Our starting design was a helical minibinder of 68 residues, and its target was a PH domain-containing protein from Hirschia, possibly just one domain of it.

Target sequence: MPKADMELDRWLKGLTQIIGEVLWRDWDPMDINEDPTSIDVYDPLVPGILRLLLNDAEPSEVADHLWKLEEEDLKLSVSQADTVDAANMLVNETHIYMDEHPQPNTYK

Starting binder: MEERLDRELLEEFAERFVDFVRKYLGDEREARERPPELAAGVSEEGLNDFMEFYRSQFIEAYRRLRRR

Modelled complex:
């Protein structure tokens, strides 16, 4: 495996793990996070959120994304404040990660 | 988005997709028949199609959990 691909792969694994854990820990619309084996249950939602964050989405844009999932797909009535809190956590924790671990693609 | 980044995303989430289906949907046939996004090459349209399909599998898992 080329060295550049290995660095990018490692970087993505770390970032996707953070996003998945925040969704599981702080959002959890399925109310399933008392089961520690369910930590990966939100993995299918990570790619969409990752693309938002890599395109510099504002916290409000992430919140809108989560709100649509809650209302349109999950048919849930959730407080907008709770959704905004989860979105802020996603942005804050991924920004901390990216400050400590610059994206390798900027090398060239 | 850089094509190298798109390729790594598809590879990472294709692997996670298989694991998710086995764990939460229990259908080995569906896990074997995952989308051929890696074979078709990387494009924004192909990545979007994969992400939509992957999200649809989460909705199915959620519906099963809700049924109890």
């Amino acid at each position: 495996m080329p060295k550049a691909d290995m660095e990018l792969d490692r970087w993505l694994k770390g970032l996707t793990q953070i996003i998945g854990e925040v969704l599981w820990r702080d959002w959890d619309p399925m109310d399933i996070n008392e089961d520690p084996t369910s930590i990966d249950v939100y993995d299918p939602l990570v790619p969409g959120i990752l693309r938002l964050l890599l395109n510099d989405a504002e916290p409000s844009e992430v919140a809108d994304h989560l709100w649509k999932l809650e209302e349109e797909d999950l048919k849930l009535s959730v407080s907008q404040a709770d959704t905004v809190d989860a979105a802020n956590m996603l942005v804050n924790e991924t920004h901390i990660y990216m400050d400590e671990h610059p994206q390798p693609n900027t090398y060239k | 988005m850089e094509e190298r980044l798109d390729r790594e995303l598809l590879e990472e989430f294709a692997e996670r997709f298989v694991d998710f289906v086995r764990k939460y949907l229990g259908d080995e046939r569906e896990a074997r028949e995952r989308p051929p996004e890696l074979a078709a090459g990387v494009s924004e349209e192909g990545l979007n199609d994969f992400m939509e399909f992957y999200r649809s599998q989460f909705i199915e898992a959620y519906r099963r959990l809700r049924r109890r």

Every structure and binding effect we will look at was computed, and none was measured at the bench.

The binder met the target with its first and fourth helices. Along the first, binder L5 and L9 lay against target L12, binder F13 and F20 covered the stretch from target V41 to P47, and binder R16, K23 and Y24 made polar contacts with target D43 and D40. Along the fourth, binder M51, Y54 and F58 closed in around target P47 and P44, and binder Y62 reached target M30 and L74. Each round mutated the current lead, the best design up to then, and was judged against it.

## Round 1: M1S

We begin with M1S, at the binder's loop-like tip, where methionine had no lasting contact with the target. The predicted direction for binding was upward, and this became the current lead. Serine had no lasting contact either, so the interface offered no explanation.

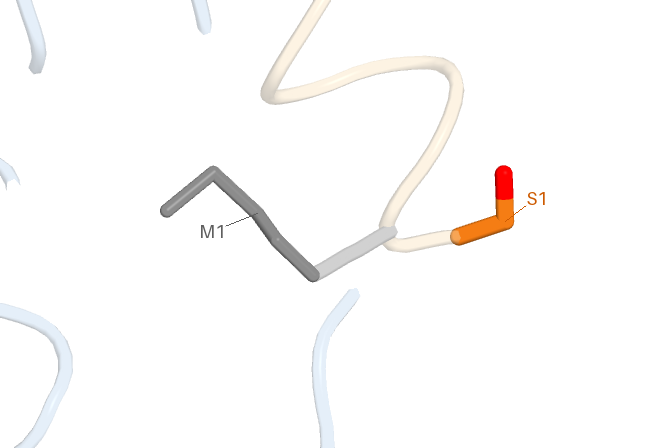
M1S, with the old binder laid onto the new pose, shows the old side chain in gray and the new in orange, while target residues, blue in these close-ups, are too distant to draw. The close-ups each come from a single predicted structure, whose polar contacts are dashed; some don't hold up in repeat predictions, and the text doesn't count them.

## Round 2: L9M+E12I

Binder L9 rested on target L12 and L50. Binder E12 formed a salt bridge with target K13, but also sat near the like charge of target D9. For this binder, L9M+E12I helped predicted binding, and both mutations were carried forward.

Methionine kept the leucine's partners, isoleucine lay against target L12 and K13, and binder R4 settled on target L8. Extra nonpolar contact and less repulsion may have outweighed the lost salt bridge, though neither mutation was tested alone.

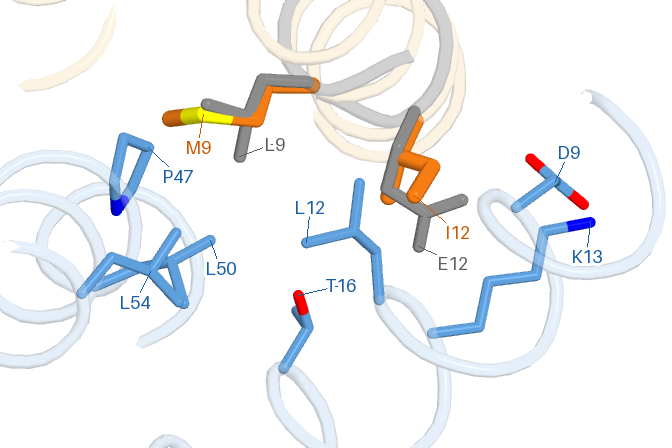
L9M+E12I is shown with target D9, L12, K13 and L50.

## Round 3: R16E+K23L

Binder R16 touched target T16 and paired with D43, while binder K23 paired with target D40 and hydrogen-bonded to the backbone of T37. In the presence of R16E+K23L, modelled binding appeared greatly diminished, and no reliable pose emerged. Two positive charges had left an acidic surface and a negative one had arrived, which plausibly explains the drop.

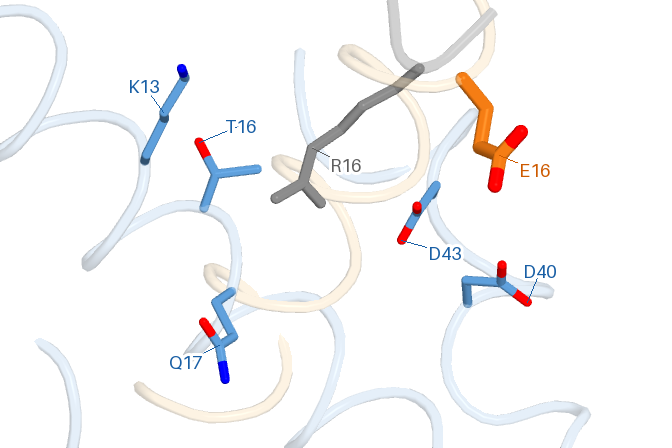
R16E, laid onto the earlier design's pose, is shown with target T16, D40 and D43.

## Round 4: E8A+F50L

Binder E8 leaned on target L8, close to the acidic D5 and D9, whereas binder F50 had no regular partner on the target. With E8A+F50L, predicted binding moved neither up nor down to speak of, and the current lead stayed.

Alanine still touched target L8, and leucine made no steady contact. Elsewhere, binder E44 paired with target R51 and binder R55 leaned on target D73, while binder Y54 left target D43. Gains and losses may have cancelled.

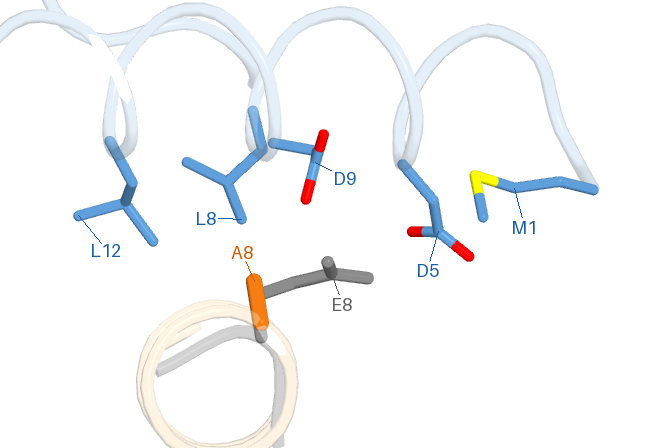
E8A is shown with target D5, L8 and D9.

## Round 5: L5N+F58H+R63V

Binder L5 nestled against target L8, L12 and L54, and binder F58 against target M30, Y42, P44, L45 and L74. Binder R63 had no steady partner. Together, L5N+F58H+R63V severely hindered computed binding, leaving no trustworthy pose. Putting polar side chains into two greasy patches was the likely trouble, but we cannot divide the blame.

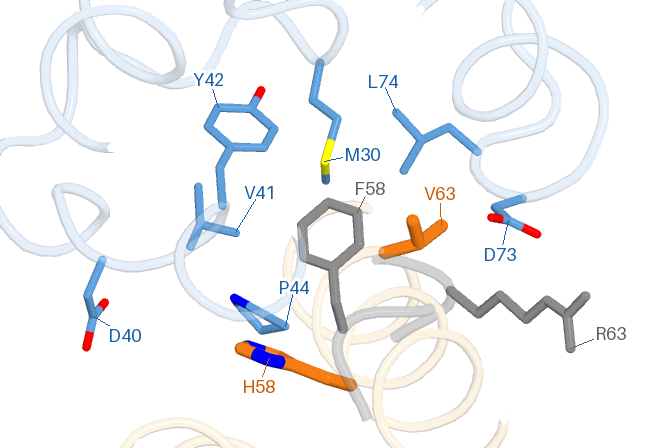
F58H+R63V is shown with target M30, Y42, P44 and L74.

## Round 6: E8R

E8R reversed the charge of the binder glutamate that lay on target L8, near D5 and D9. Predicted binding appeared essentially unaffected, and the mutation was set aside. Arginine kept the contact with target L8 and formed a salt bridge with D9, while binder R4 lost its hold on target L8. A salt bridge open to water often earns little, which may have been the case here.

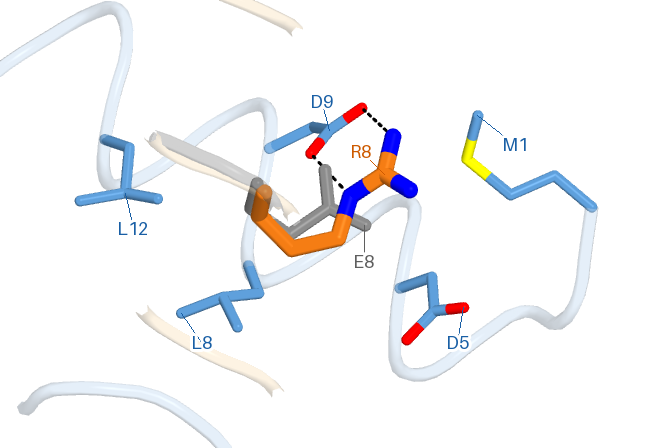
E8R is shown with target D5, L8 and D9.

## Round 7: S1P+R4K+K23I

In the current lead, the backbone of binder S1 hydrogen-bonded to target T106. Binder R4 paired with target D5 and touched L8 and T106, and binder K23 held target D40 and T37. The predicted direction for S1P+R4K+K23I was steeply downward, with no dependable pose.

As in round 3, K23 had turned hydrophobic, which hints that its polar contacts mattered. The changes at the binder's tip could also have been responsible.

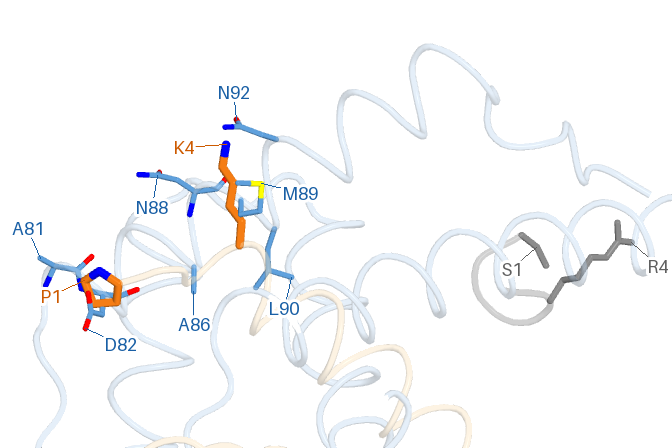
R4K+S1P, laid onto the earlier design's pose, is shown with target A81, D82, A86 and M89.

## Round 8: F50L

Now F50L came alone, at a binder position without steady target contact. It hindered predicted binding and was dropped. Leucine also stayed clear of the target, but binder R4 lost target T106 and binder Y54 lost target D43, while binder E44 gained a salt bridge to target R51.

Perhaps the larger ring supported the binder's own core. If so, E8A may have offset that cost in round 4.

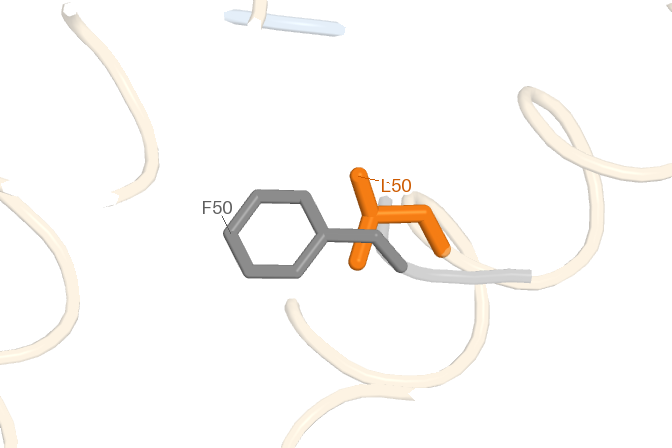
F50L is shown with no target residue near enough to draw.

## Round 9: F13D

The ring of binder F13 lay on target P47 and L50. In the presence of F13D, modelled binding appeared sharply diminished, and the binder could not be placed with confidence. Aspartate is short and charged, so it probably left that nonpolar surface uncovered and would have been costly to bury.

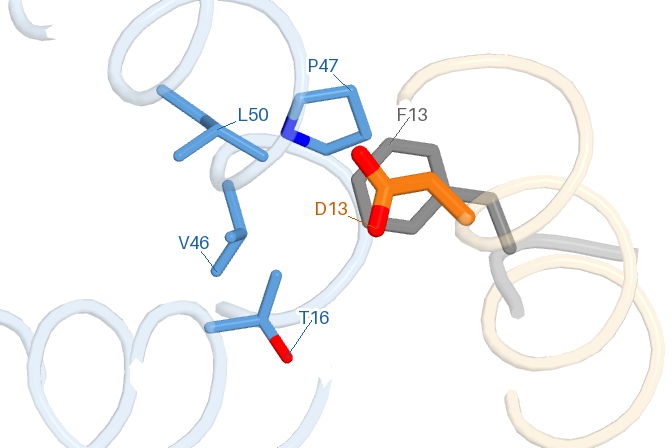
F13D is shown with target T16, V46, P47 and L50.

## Round 10: E11Q

Binder E11 only grazed target M1. With E11Q, predicted binding showed no clear direction, and the current lead stood. Glutamine had no persistent contact, and binder R4 slipped off target L8. This position seemed too peripheral for its charge to count for much.

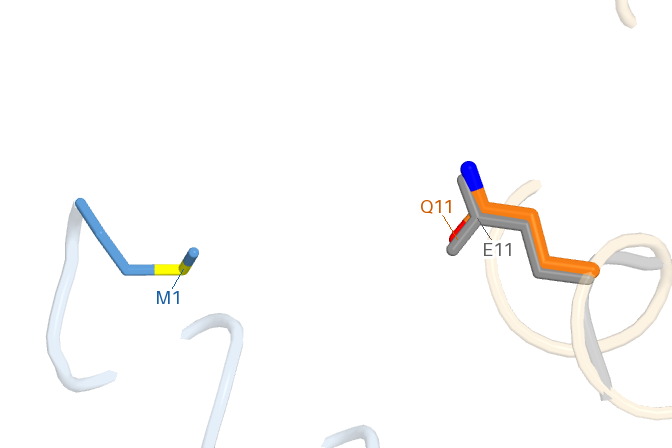
E11Q is shown with target M1.

## Round 11: F58Y

F58Y added a single hydroxyl to the binder ring that sat among target M30, Y42, P44, L45 and L74. For this binder, that small addition greatly hindered predicted binding, and no reliable pose was found. The pocket may have lacked either room for the hydroxyl or a hydrogen-bond partner to replace water.

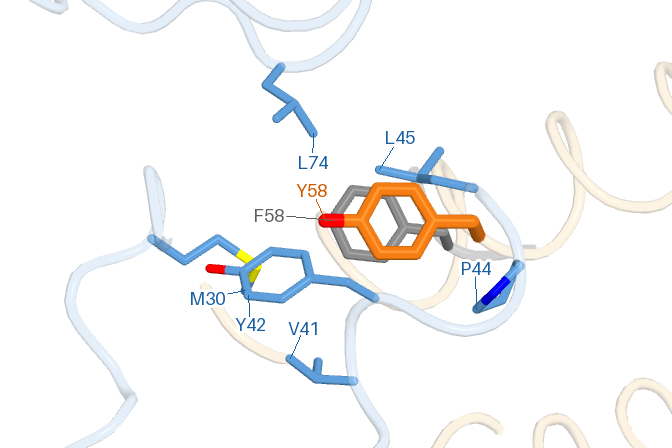
F58Y is shown with target M30, Y42, P44, L45 and L74.

## Round 12: L5F+E8P

Binder L5 fitted against target L8, L12 and L54, with binder E8 alongside on target L8. With L5F+E8P, computed binding appeared much weaker, and the pose was uncertain. Proline lacks the backbone hydrogen that a helix relies on, and phenylalanine may have been too bulky for the leucine's place. Either could have been enough.

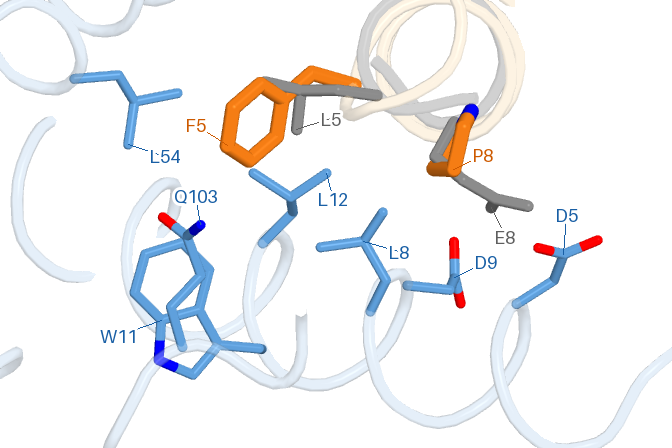
L5F+E8P is shown with target L8, D9, L12 and L54.

## Round 13: F20L

Binder F20 covered target V41 and P44. F20L sent predicted binding far downward, without a convincing pose. Leucine is hydrophobic too, so greasiness alone was apparently insufficient. The reach and flat face of the ring probably mattered, since aromatic rings stack well on proline.

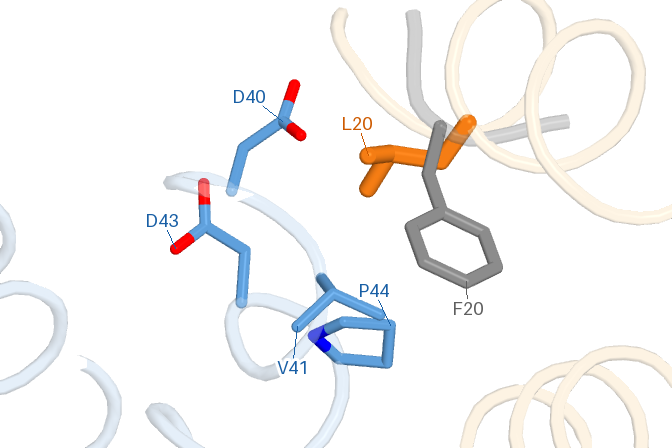
F20L is shown with target D40, V41, D43 and P44.

## Round 14: F13L+F58Y

This pair altered binder F13, on target P47 and L50, and binder F58, in the pocket by target P44 and L45. F13L+F58Y badly hindered modelled binding and gave no trustworthy pose. F58Y had done as much alone, so we learned little about leucine at position 13.

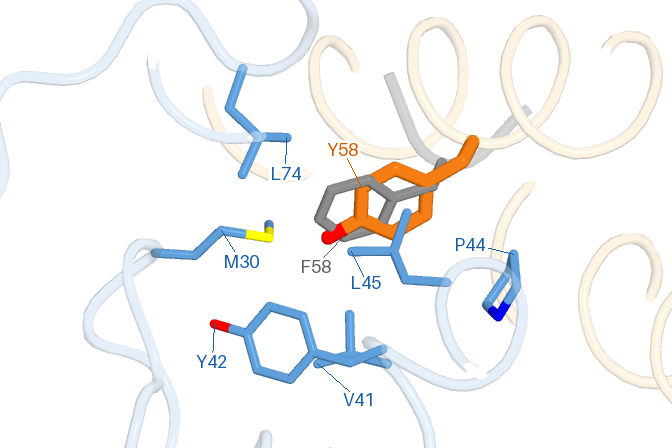
F58Y is shown with target M30, Y42, P44 and L45.

## Round 15: E8R+F58Y

Here the charge reversal at binder E8, near target D5 and D9, joined the tyrosine substitution at binder F58, between target M30 and L45. In the presence of E8R+F58Y, predicted binding appeared greatly diminished.

This time there was a pose to inspect. Arginine touched target D5 and L8 and paired with D9, and tyrosine kept all the phenylalanine's partners, so the contacts did not explain the loss. Rounds 6 and 11 point to the hydroxyl as the likely cause.

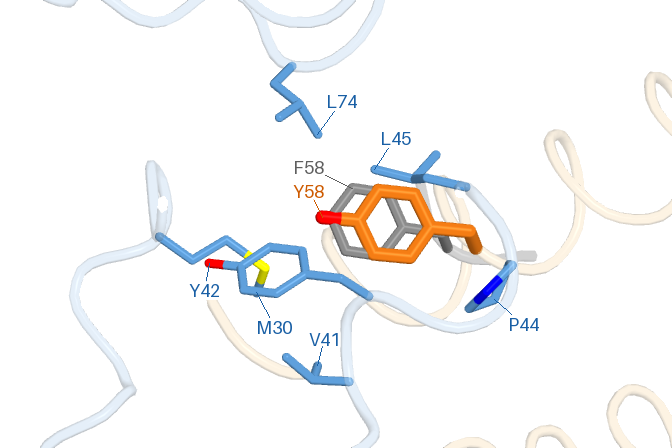
F58Y is shown with target Y42, P44, L45 and L74.

## Round 16: L5E+E11M

Binder L5 sat on target L8, L12 and L54, while binder E11 just brushed target M1. The computed direction for L5E+E11M was strongly downward, with no dependable pose. A charge pressed against leucines is the natural suspect. Polar, aromatic and acidic replacements for L5 had now all fared poorly, though always alongside other mutations.

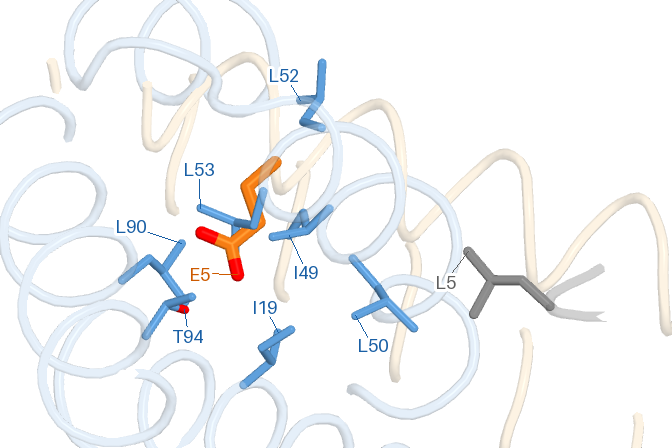
L5E, laid onto the earlier design's pose, is shown with target I19, I49, L50 and L53.

## Round 17: F13L+L47F

Binder F13 spanned target P47 and L50, and binder L47 made only glancing contact with target R51. For this binder, F13L+L47F hindered predicted binding by a wide margin.

Leucine reached target P47 but no longer L50. The new phenylalanine leaned on target R51, and binder Y54 lost target D43. Thinner packing at position 13 is a plausible cause, although crowding by the added ring cannot be excluded.

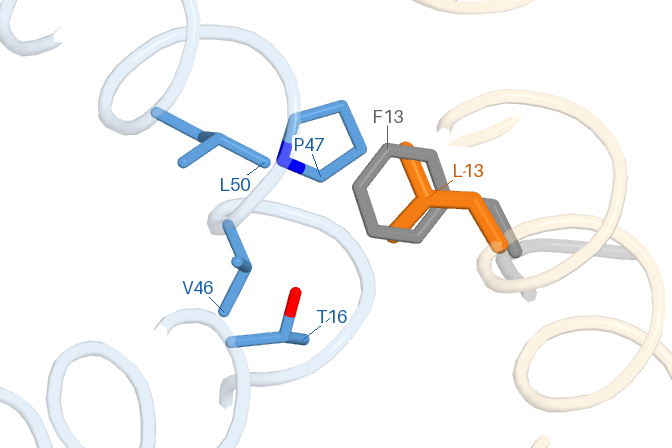
F13L is shown with target T16, V46, P47 and L50.

## Round 18: E8R+I59R+Y62I

Binder E8 lay near target D5 and D9, binder I59 rested on the acidic target D73, and binder Y62 on target M30 and L74. In the presence of E8R+I59R+Y62I, predicted binding appeared enhanced, and all three entered the current lead.

Binder R8 paired with target D9, binder R59 with target D73, and binder I62 kept the tyrosine's nonpolar partners. Binder R55 also packed against target D73, while binder F58 and L65 lost target M30 and binder R4 lost target T106. Since E8R alone had changed little, the gain probably involved the fourth helix, perhaps through better charge matching. I59R and Y62I were never separated, however.

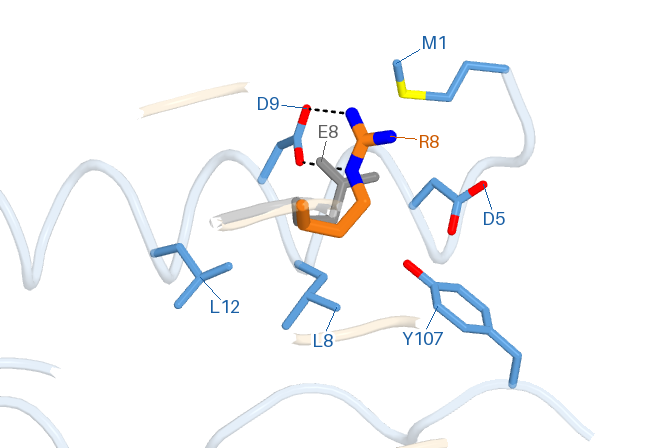
E8R is shown with target D5, L8, D9 and Y107.

## Round 19: I12T+F13W+Y24K

Binder I12 touched target L12 and K13, and binder F13 now met target T16, V46, P47 and L50. Binder Y24 lay on target D40 and V41, hydrogen-bonding to D40. With I12T+F13W+Y24K, predicted binding headed far downward, and no reliable pose remained. Threonine offered less nonpolar surface, tryptophan may have overfilled its site, and lysine gave up a ring, so any of them could have contributed.

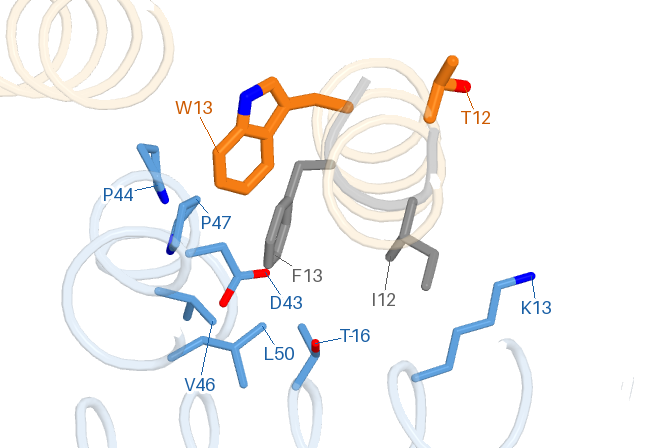
F13W+I12T is shown with target K13, T16, V46, P47 and L50.

## What this target wants

The best design overall came from round 18. It carried M1S+E8R+L9M+E12I+I59R+Y62I and was predicted to bind far better than the start, with a confidently modelled interface.

Final binder: SEERLDRRMLEIFAERFVDFVRKYLGDEREARERPPELAAGVSEEGLNDFMEFYRSQFREAIRRLRRR

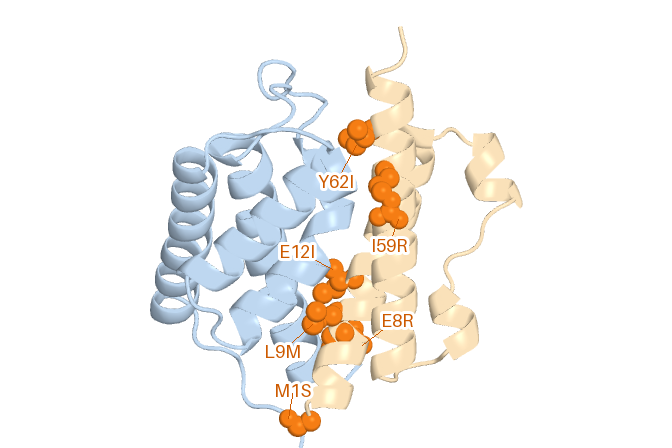
The whole final complex is shown with the target pale blue, the binder pale orange and the side chains that differ from the start as orange spheres.

The predictions favored a closely fitted nonpolar center, with binder phenylalanines at position 13 over target V46, P47 and L50, at 20 over target V41 and P44, and at 58 beside target Y42, P44 and L45. Single mutations supported all three, while binder M51 and Y54, which packed alongside, went untested. With less certainty, the predictions favored aliphatic side chains at binder positions 5, 9 and 12 around target L12, and at 62 against target M30 and L74.

Around that center, the favored design met the target's acids with positive charge: binder R16 at target D43, binder K23 at target D40 with binder Y24 hydrogen-bonding beside it, and binder R55 and R59 at target D73. That evidence came from combined mutations and modelled contacts. Binder positions 8 and 11 looked more forgiving.

The predictions argued against charge at binder position 13, shrinking the ring at 20, a hydroxyl at 58 and, more tentatively, stripping the charges at 16 and 23 or putting proline in the first helix. They also favored keeping binder F50, a reminder that a residue can matter without touching the target.